The binder covers a patch of a VapC family toxin, from a bacterial type II toxin-antitoxin system, where largely nonpolar helix faces meet loops bearing charged side chains. It is a 69-residue minibinder that lays two helices across this surface.

Target sequence: MIILDTHTLIWFIMNDVKLSNNAKKLVVSSEAVFVSVATLWEIAIKMSIGKLSLDGDFDDLFPAQLLANELKVLPIHVDHLSQVSQLPLHHRDPFDRLIIAQGMVENMPIISRDAAFDAYPVKRIW

Starting binder sequence: QESLRRIREDLEEEEREFREYYRYLLARAKSEEEREEIRENYRFMRKVFELEFKKLRKMEEKARREREQ

Co-folded model of the target and the binder:
Amino acid sequence: MIILDTHTLIWFIMNDVKLSNNAKKLVVSSEAVFVSVATLWEIAIKMSIGKLSLDGDFDDLFPAQLLANELKVLPIHVDHLSQVSQLPLHHRDPFDRLIIAQGMVENMPIISRDAAFDAYPVKRIW
Amino acid sequence: QESLRRIREDLEEEEREFREYYRYLLARAKSEEEREEIRENYRFMRKVFELEFKKLRKMEEKARREREQ
């Protein structure tokens, strides 16, 4: 089981060259690929205020892409909250810190290009 | 210090944007079922922000004490 960070999901859906070949292979071949509900909130918010522009609006693009690629949504559980409360503030982005907490609790490698994740006890793959 | 200040700025901006989007979703909701789902999701995300702010305040106080020694 693996979890994607927000940029990885965006690059995968957009077939962006920034997605590494290894990351692309893992997303396609893994038994279960998760995206955090926090990632979906972040994308929806950023699109609504014009900070992120994709080909299509959120409601048309993301339900279809999650289904077509068999991506599973990981909700926020109480254990994730407990973990995030204990994380040091090494990374600036609060959404990424939550994804890191979820990866720790669920024992999932995180697919992310961001080496700043390596400051935490998570397995980052790129 | 400088890195904590930037973390606070990011956290405050993200929380504000999240609250504004939440209000937008509530205004558009068509049923009480939909509103309750939106409220439930907001509650969990709000708790994340609360915990992040609490942690930030502790680190800011620690940094201040260390400068004063």
């Amino acid at each position: 089981m693996i979890i994607l960070d927000t940029h990885t999901l965006i690059w995968f859906i957009m077939n962006d060259v920034k997605l590494s070949n290894n990351a692309k292979k893992l997303v396609v071949s893994s038994e279960a690929v998760f995206v955090s509900v926090a990632t979906l909130w972040e994308i929806a918010i950023k699109m609504s205020i014009g900070k992120l522009s994709l080909d299509g609006d959120f409601d048309d693009l993301f339900p279809a892409q999650l289904l077509a690629n068999e991506l599973k949504v990981l909700p926020i559980h109480v254990d994730h909250l407990s973990q995030v409360s204990q994380l040091p503030l090494h990374h600036r982005d609060p959404f990424d810190r939550l994804i890191i907490a979820q990866g720790m609790v669920e024992n999932m490698p995180i697919i992310s290009r961001d080496a700043a994740f390596d400051a935490y006890p998570v397995k980052r793959i790129w | 210090q400088e890195s904590l200040r930037r973390i606070r700025e990011d956290l405050e901006e993200e929380e504000r944007e999240f609250r504004e989007y939440y209000r937008y979703l509530l205004a558009r909701a068509k049923s009480e079922e939909e509103r309750e789902e939106i409220r439930e999701n907001y509650r969990f995300m709000r708790k994340v922000f609360e915990l992040e702010f609490k942690k930030l305040r502790k680190m800011e106080e620690k940094a201040r004490r260390e400068r004063e020694q």

All structures and effects described here are computed, not measured. Each candidate carries binder mutations made on the current lead, the best design so far, and is compared with it.

## Candidate 1: Y21L

Suppose Y21L is introduced in the first helix: what happens to binding? Predicted binding falls sharply. The binder's Tyr21 rests against the target's Trp41, Ala44, Ile45 and Ser48, and with leucine no reliable bound arrangement emerges. The smaller side chain probably cannot cover what the ring does.

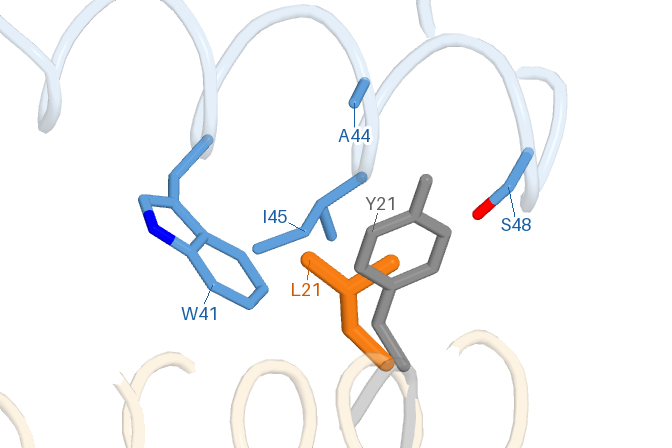
Y21L, overlaid on the earlier design's pose, with the old side chain gray, the new one orange and target Trp41, Ala44, Ile45 and Ser48 blue. Here and below, any dashes link polar atoms that lie close in one sampled model; the text goes by what most predictions agree on, which may be fewer bonds.

## Candidate 2: L11Y

Does L11Y leave the binder's affinity intact? No, predicted affinity drops steeply. Leu11, in the binder's first helix, sits on the target's Pro94. The tyrosine version cannot be placed with confidence, so crowding by the larger ring is only a possible explanation.

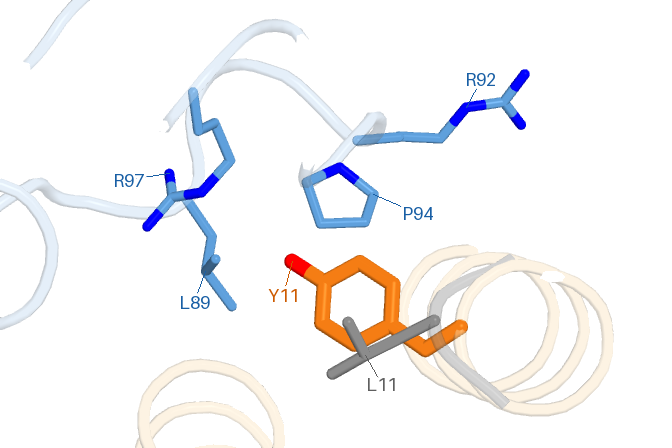
L11Y beside target Leu89, Arg92, Pro94 and Arg97.

## Candidate 3: I7E

Does I7E do anything to binding at all? Yes, it is predicted to weaken it. The binder's Ile7, in the first helix, meets the target's Leu89, whereas glutamate finds no lasting partner. The salt bridge from binder Asp10 to target Arg92 also disappears. A charged group is probably a poor match for that nonpolar leucine.

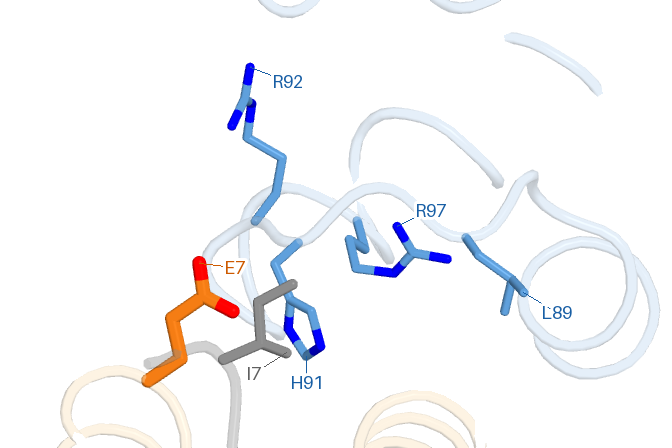
I7E near target Leu89, His91, Arg92 and Arg97.

## Candidate 4: M45L and K55F

What happens when M45L and K55F enter the second helix together? Predicted binding decreases greatly, and no dependable pose remains. In the current lead, binder Met45 reaches the target's Ala38, Trp41, Ile76, Phe95 and Leu98. Binder Lys55 hydrogen-bonds to the backbone of target Val84 and Leu87, which a phenylalanine side chain cannot do. This candidate alone cannot separate the two mutations.

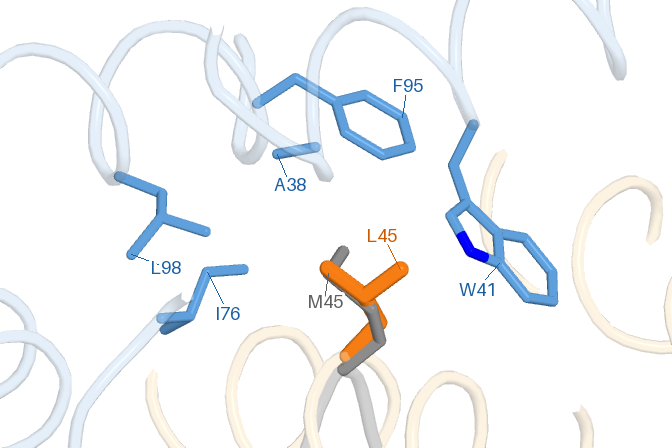
M45L among target Ala38, Trp41, Ile76, Phe95 and Leu98.

## Candidate 5: I7L

Does affinity survive I7L? No, it drops in the prediction. Leucine lies against the target's Arg92 instead of Leu89. Both replacements of binder Ile7 give up Leu89, suggesting that isoleucine's shape matters as well as its nonpolar character.

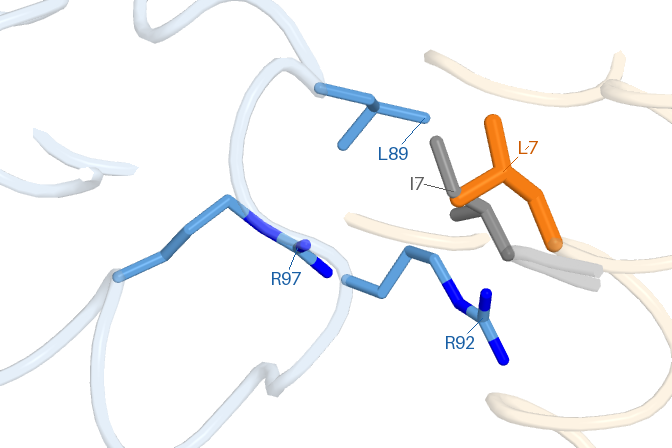
I7L near target Leu89, Arg92 and Arg97.

## Candidate 6: Y21F

Does Y21F make any difference? Yes, modelled binding weakens. Phenylalanine keeps the binder's contacts with target Trp41, Ala44, Ile45 and Ser48, so these do not explain the loss. Tyrosine's hydroxyl may contribute, although no hydrogen bond is identified for it.

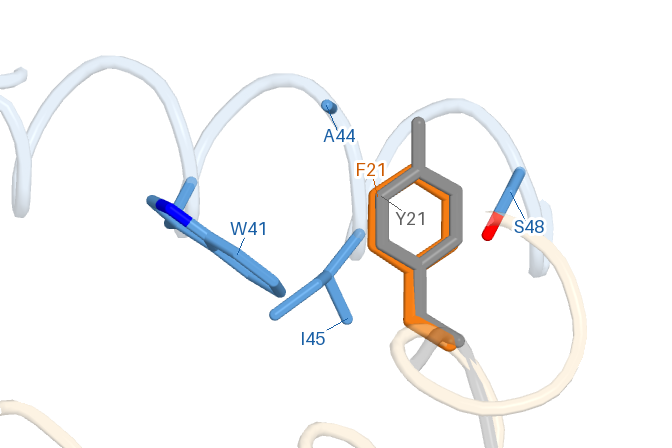
Y21F against target Trp41, Ala44, Ile45 and Ser48.

## Candidate 7: R6S and L25F

Suppose the first helix takes both R6S and L25F: how does binding respond? It is predicted to fall sharply. Beforehand, binder Arg6 leans on target Arg92 despite their like charges, and binder Leu25 touches target Trp41. Afterwards the complex is too uncertain to interpret, and either mutation could be responsible.

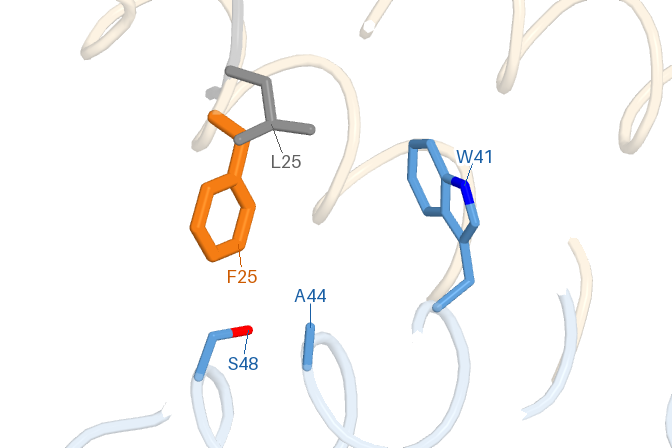
L25F beside target Trp41, Ala44 and Ser48.

## Candidate 8: L25M

Is affinity preserved with L25M? No, computed affinity declines. The binder's Leu25 packs against the target's Trp41, but methionine makes no consistent contact. A flexible chain may settle on the indole ring less readily than a compact, branched one.

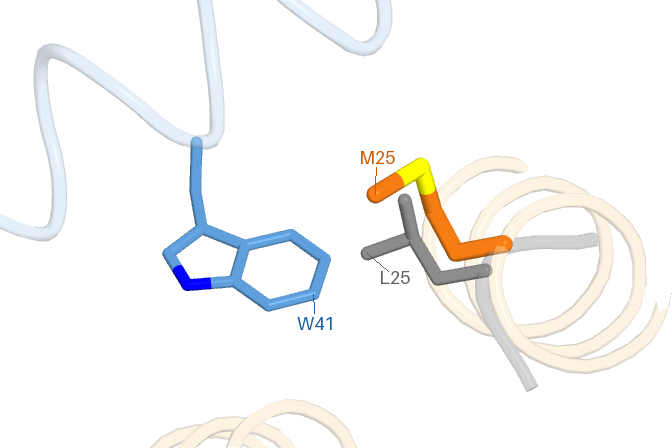
L25M and target Trp41.

## Candidate 9: L51F

Does L51F affect binding? Yes, the prediction is weaker binding. At this second-helix position, both side chains touch the target's Leu81 and Ser85. Elsewhere some contacts form and others vanish, including binder Ile7 on target Leu89, so the bulkier ring may shift how the binder sits.

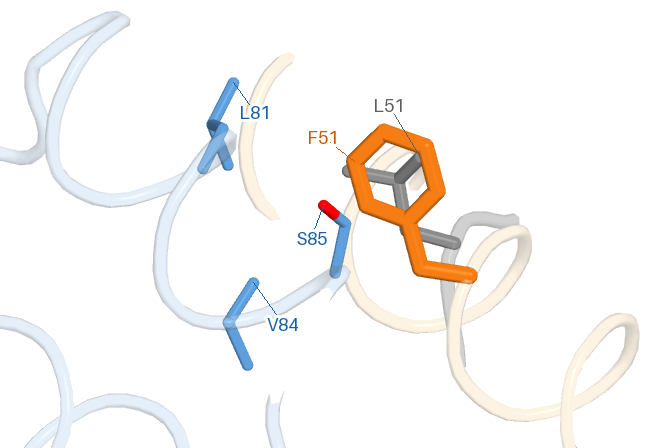
L51F next to target Leu81, Val84 and Ser85.

## Candidate 10: L51F and L56Y

What if L51F comes with L56Y? Predicted binding decreases relative to the current lead. Binder Phe51 now also reaches target Val84, but Tyr56 only grazes target Leu89, where the binder's Leu56 had packed. Binder Ile7 again loses Leu89. Since L51F is unfavorable alone, the tyrosine's share is unclear.

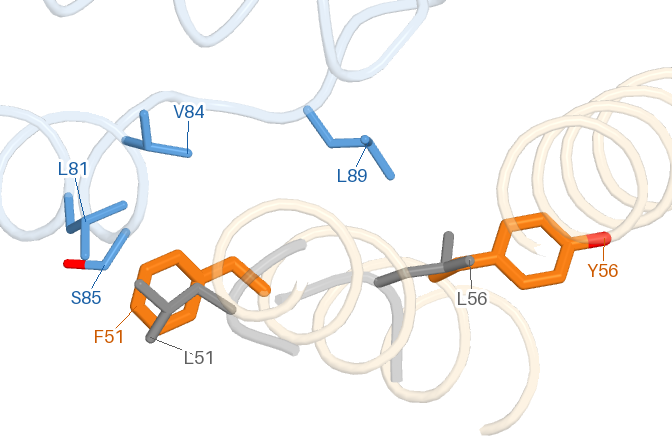
L51F and L56Y with target Leu81, Val84, Ser85 and Leu89.

## Candidate 11: E13D

Does E13D leave affinity intact? Yes, predicted affinity is about the same. The binder's Glu13, in the first helix, forms a salt bridge with the target's Lys51, which the shorter aspartate does not maintain. That bridge seems dispensable, perhaps because binder Glu17 also pairs with the lysine. The mutation is not kept.

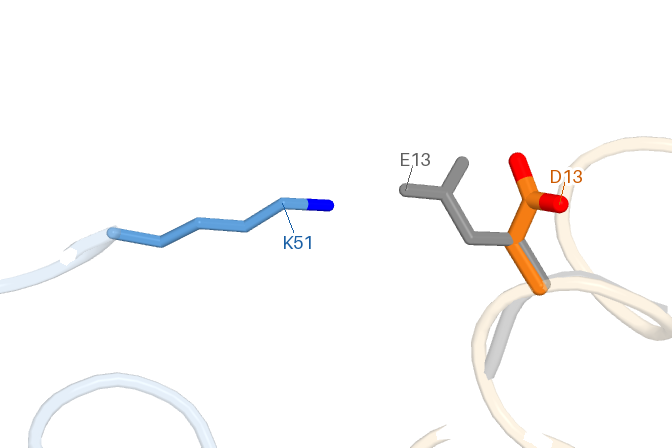
E13D and target Lys51.

## Candidate 12: M45L

Does M45L by itself do anything to binding? Yes, it is predicted to strengthen it, and this candidate becomes the current lead. Leucine retains the target's Ala38, Trp41 and Ile76 while giving up Phe95 and Leu98. Binder Phe49 and Glu52 gain contact with target Pro94, and binder Phe44 with target His77.

The shorter, less flexible side chain may seat the second helix better. The result also points to K55F, alone or in combination, as the trouble in candidate 4.

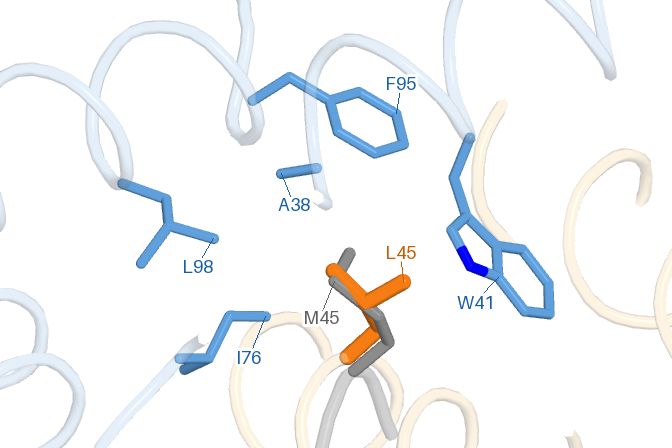
M45L with target Ala38, Trp41, Ile76, Phe95 and Leu98.

## Candidate 13: N41L

Suppose N41L is added: what becomes of binding? It decreases in the model. The binder's Asn41, in the second helix, lies against the target's Trp41, and leucine hardly reaches it. Binder Glu52 also loses packing against target Pro94 and Arg97. Fit seems to count for more here than added hydrophobicity.

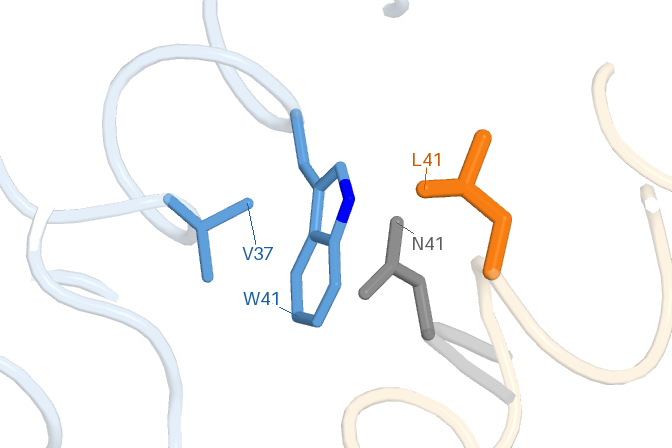
N41L near target Val37 and Trp41.

## Candidate 14: L56V

Does affinity hold up under L56V? Yes, the predicted value hardly moves. Valine only brushes the target's Leu89, which binder Leu56 contacts more fully. This contact may be minor, or the restored salt bridge from binder Asp10 to target Arg92 may compensate. The current lead stays.

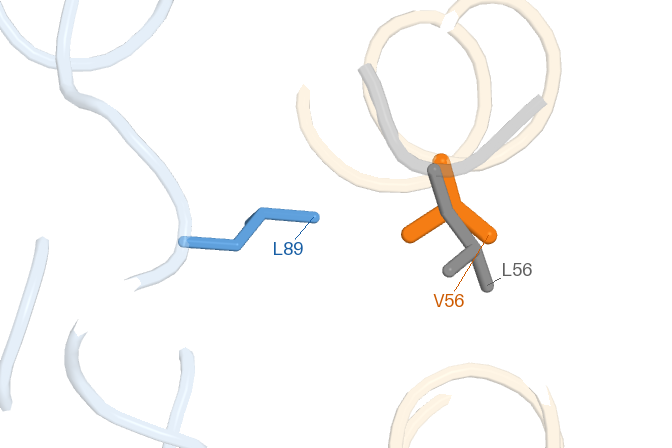
L56V and target Leu89.

## Candidate 15: Y21L

Does Y21L matter now that the binder carries M45L? Yes, predicted binding weakens greatly. This time there is a pose to read: leucine touches the target's Trp41, Ala44 and Ile45 but misses Ser48. Phenylalanine kept Ser48 and cost less, suggesting that the ring's reach matters, with the hydroxyl adding something more.

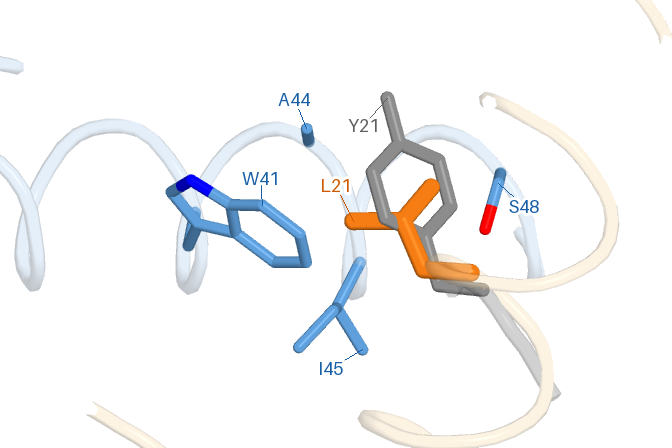
Y21L beside target Trp41, Ala44, Ile45 and Ser48.

## Candidate 16: F44A

What happens to binding with F44A? It is predicted to increase, making this candidate the current lead. The binder's Phe44, in the second helix, touches the target's Ile76, His77 and Leu81, while alanine keeps only Ile76. Binder Lys55 gains contact with target Ser85. Lost contacts do not explain a gain, but removing the ring may let the helix settle more comfortably.

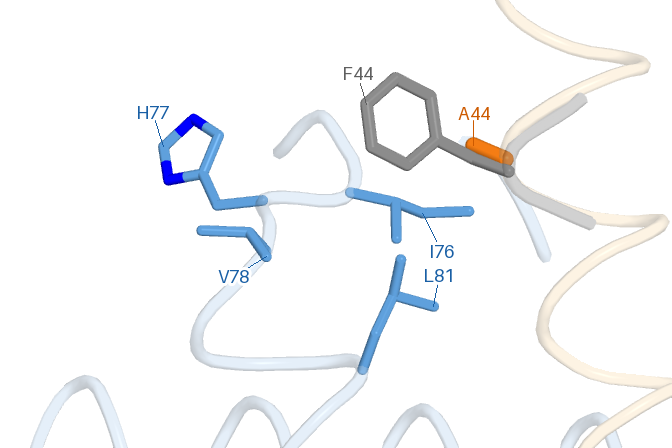
F44A near target Ile76, His77, Val78 and Leu81.

## Candidate 17: E14R and F18L

Do E14R and F18L together leave affinity unchanged? No, predicted affinity increases, and both are kept. The binder's Glu14, in the first helix, touches target Pro94 and sits near the like-charged Asp93. Arginine instead forms salt bridges with the target's Glu42 and Asp93 and lies against Phe95. Binder Leu18 keeps the contacts Phe18 made with target Trp41 and Ile45. Trading repulsion for attraction is a plausible cause, but neither mutation is tested alone.

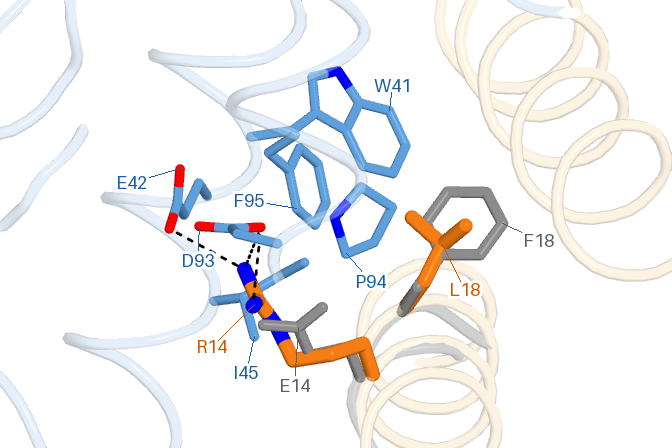
E14R and F18L with target Trp41, Glu42, Ile45, Asp93, Pro94 and Phe95.

## What this target favors

The best design is candidate 17, carrying E14R, F18L, F44A and M45L. It is predicted to bind far better than the starting binder, with a confidently modelled interface.

Final binder sequence: QESLRRIREDLEERERELREYYRYLLARAKSEEEREEIRENYRALRKVFELEFKKLRKMEEKARREREQ

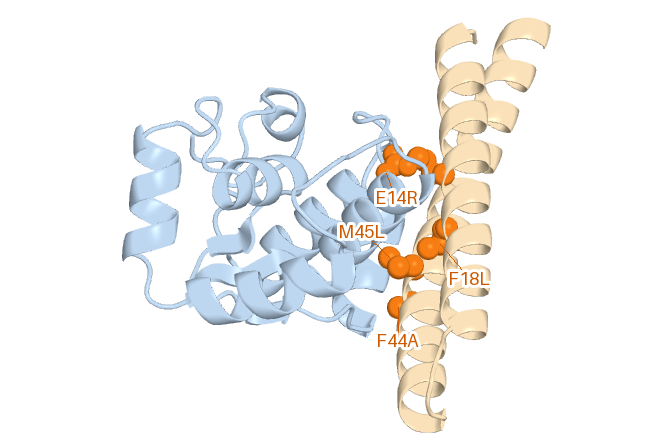
The final complex, with the target pale blue, the binder pale orange and side chains that differ from the start as orange spheres.

Around the target's Trp41, the predictions favor tyrosine at binder position 21, leucine at 25 and 45, and asparagine over leucine at 41. Facing target Ile76, alanine does better than phenylalanine at binder position 44.

Along the target's Leu89 and Pro94, they favor the binder's Ile7 and Leu11. Binder Lys55, with its hydrogen bonds to the target backbone, appears worth preserving. The target's acidic Glu42 and Asp93 seem to suit arginine at binder position 14, a preference seen only alongside Leu18. Binder positions 13 and 56 tolerate the modest shortening tried.

The predictions argue against removing the ring or hydroxyl of binder Tyr21, putting an acid at position 7, or adding aromatic bulk at 11 or 51 and probably 55. They favor side chains that fit closely over ones that merely offer more nonpolar surface.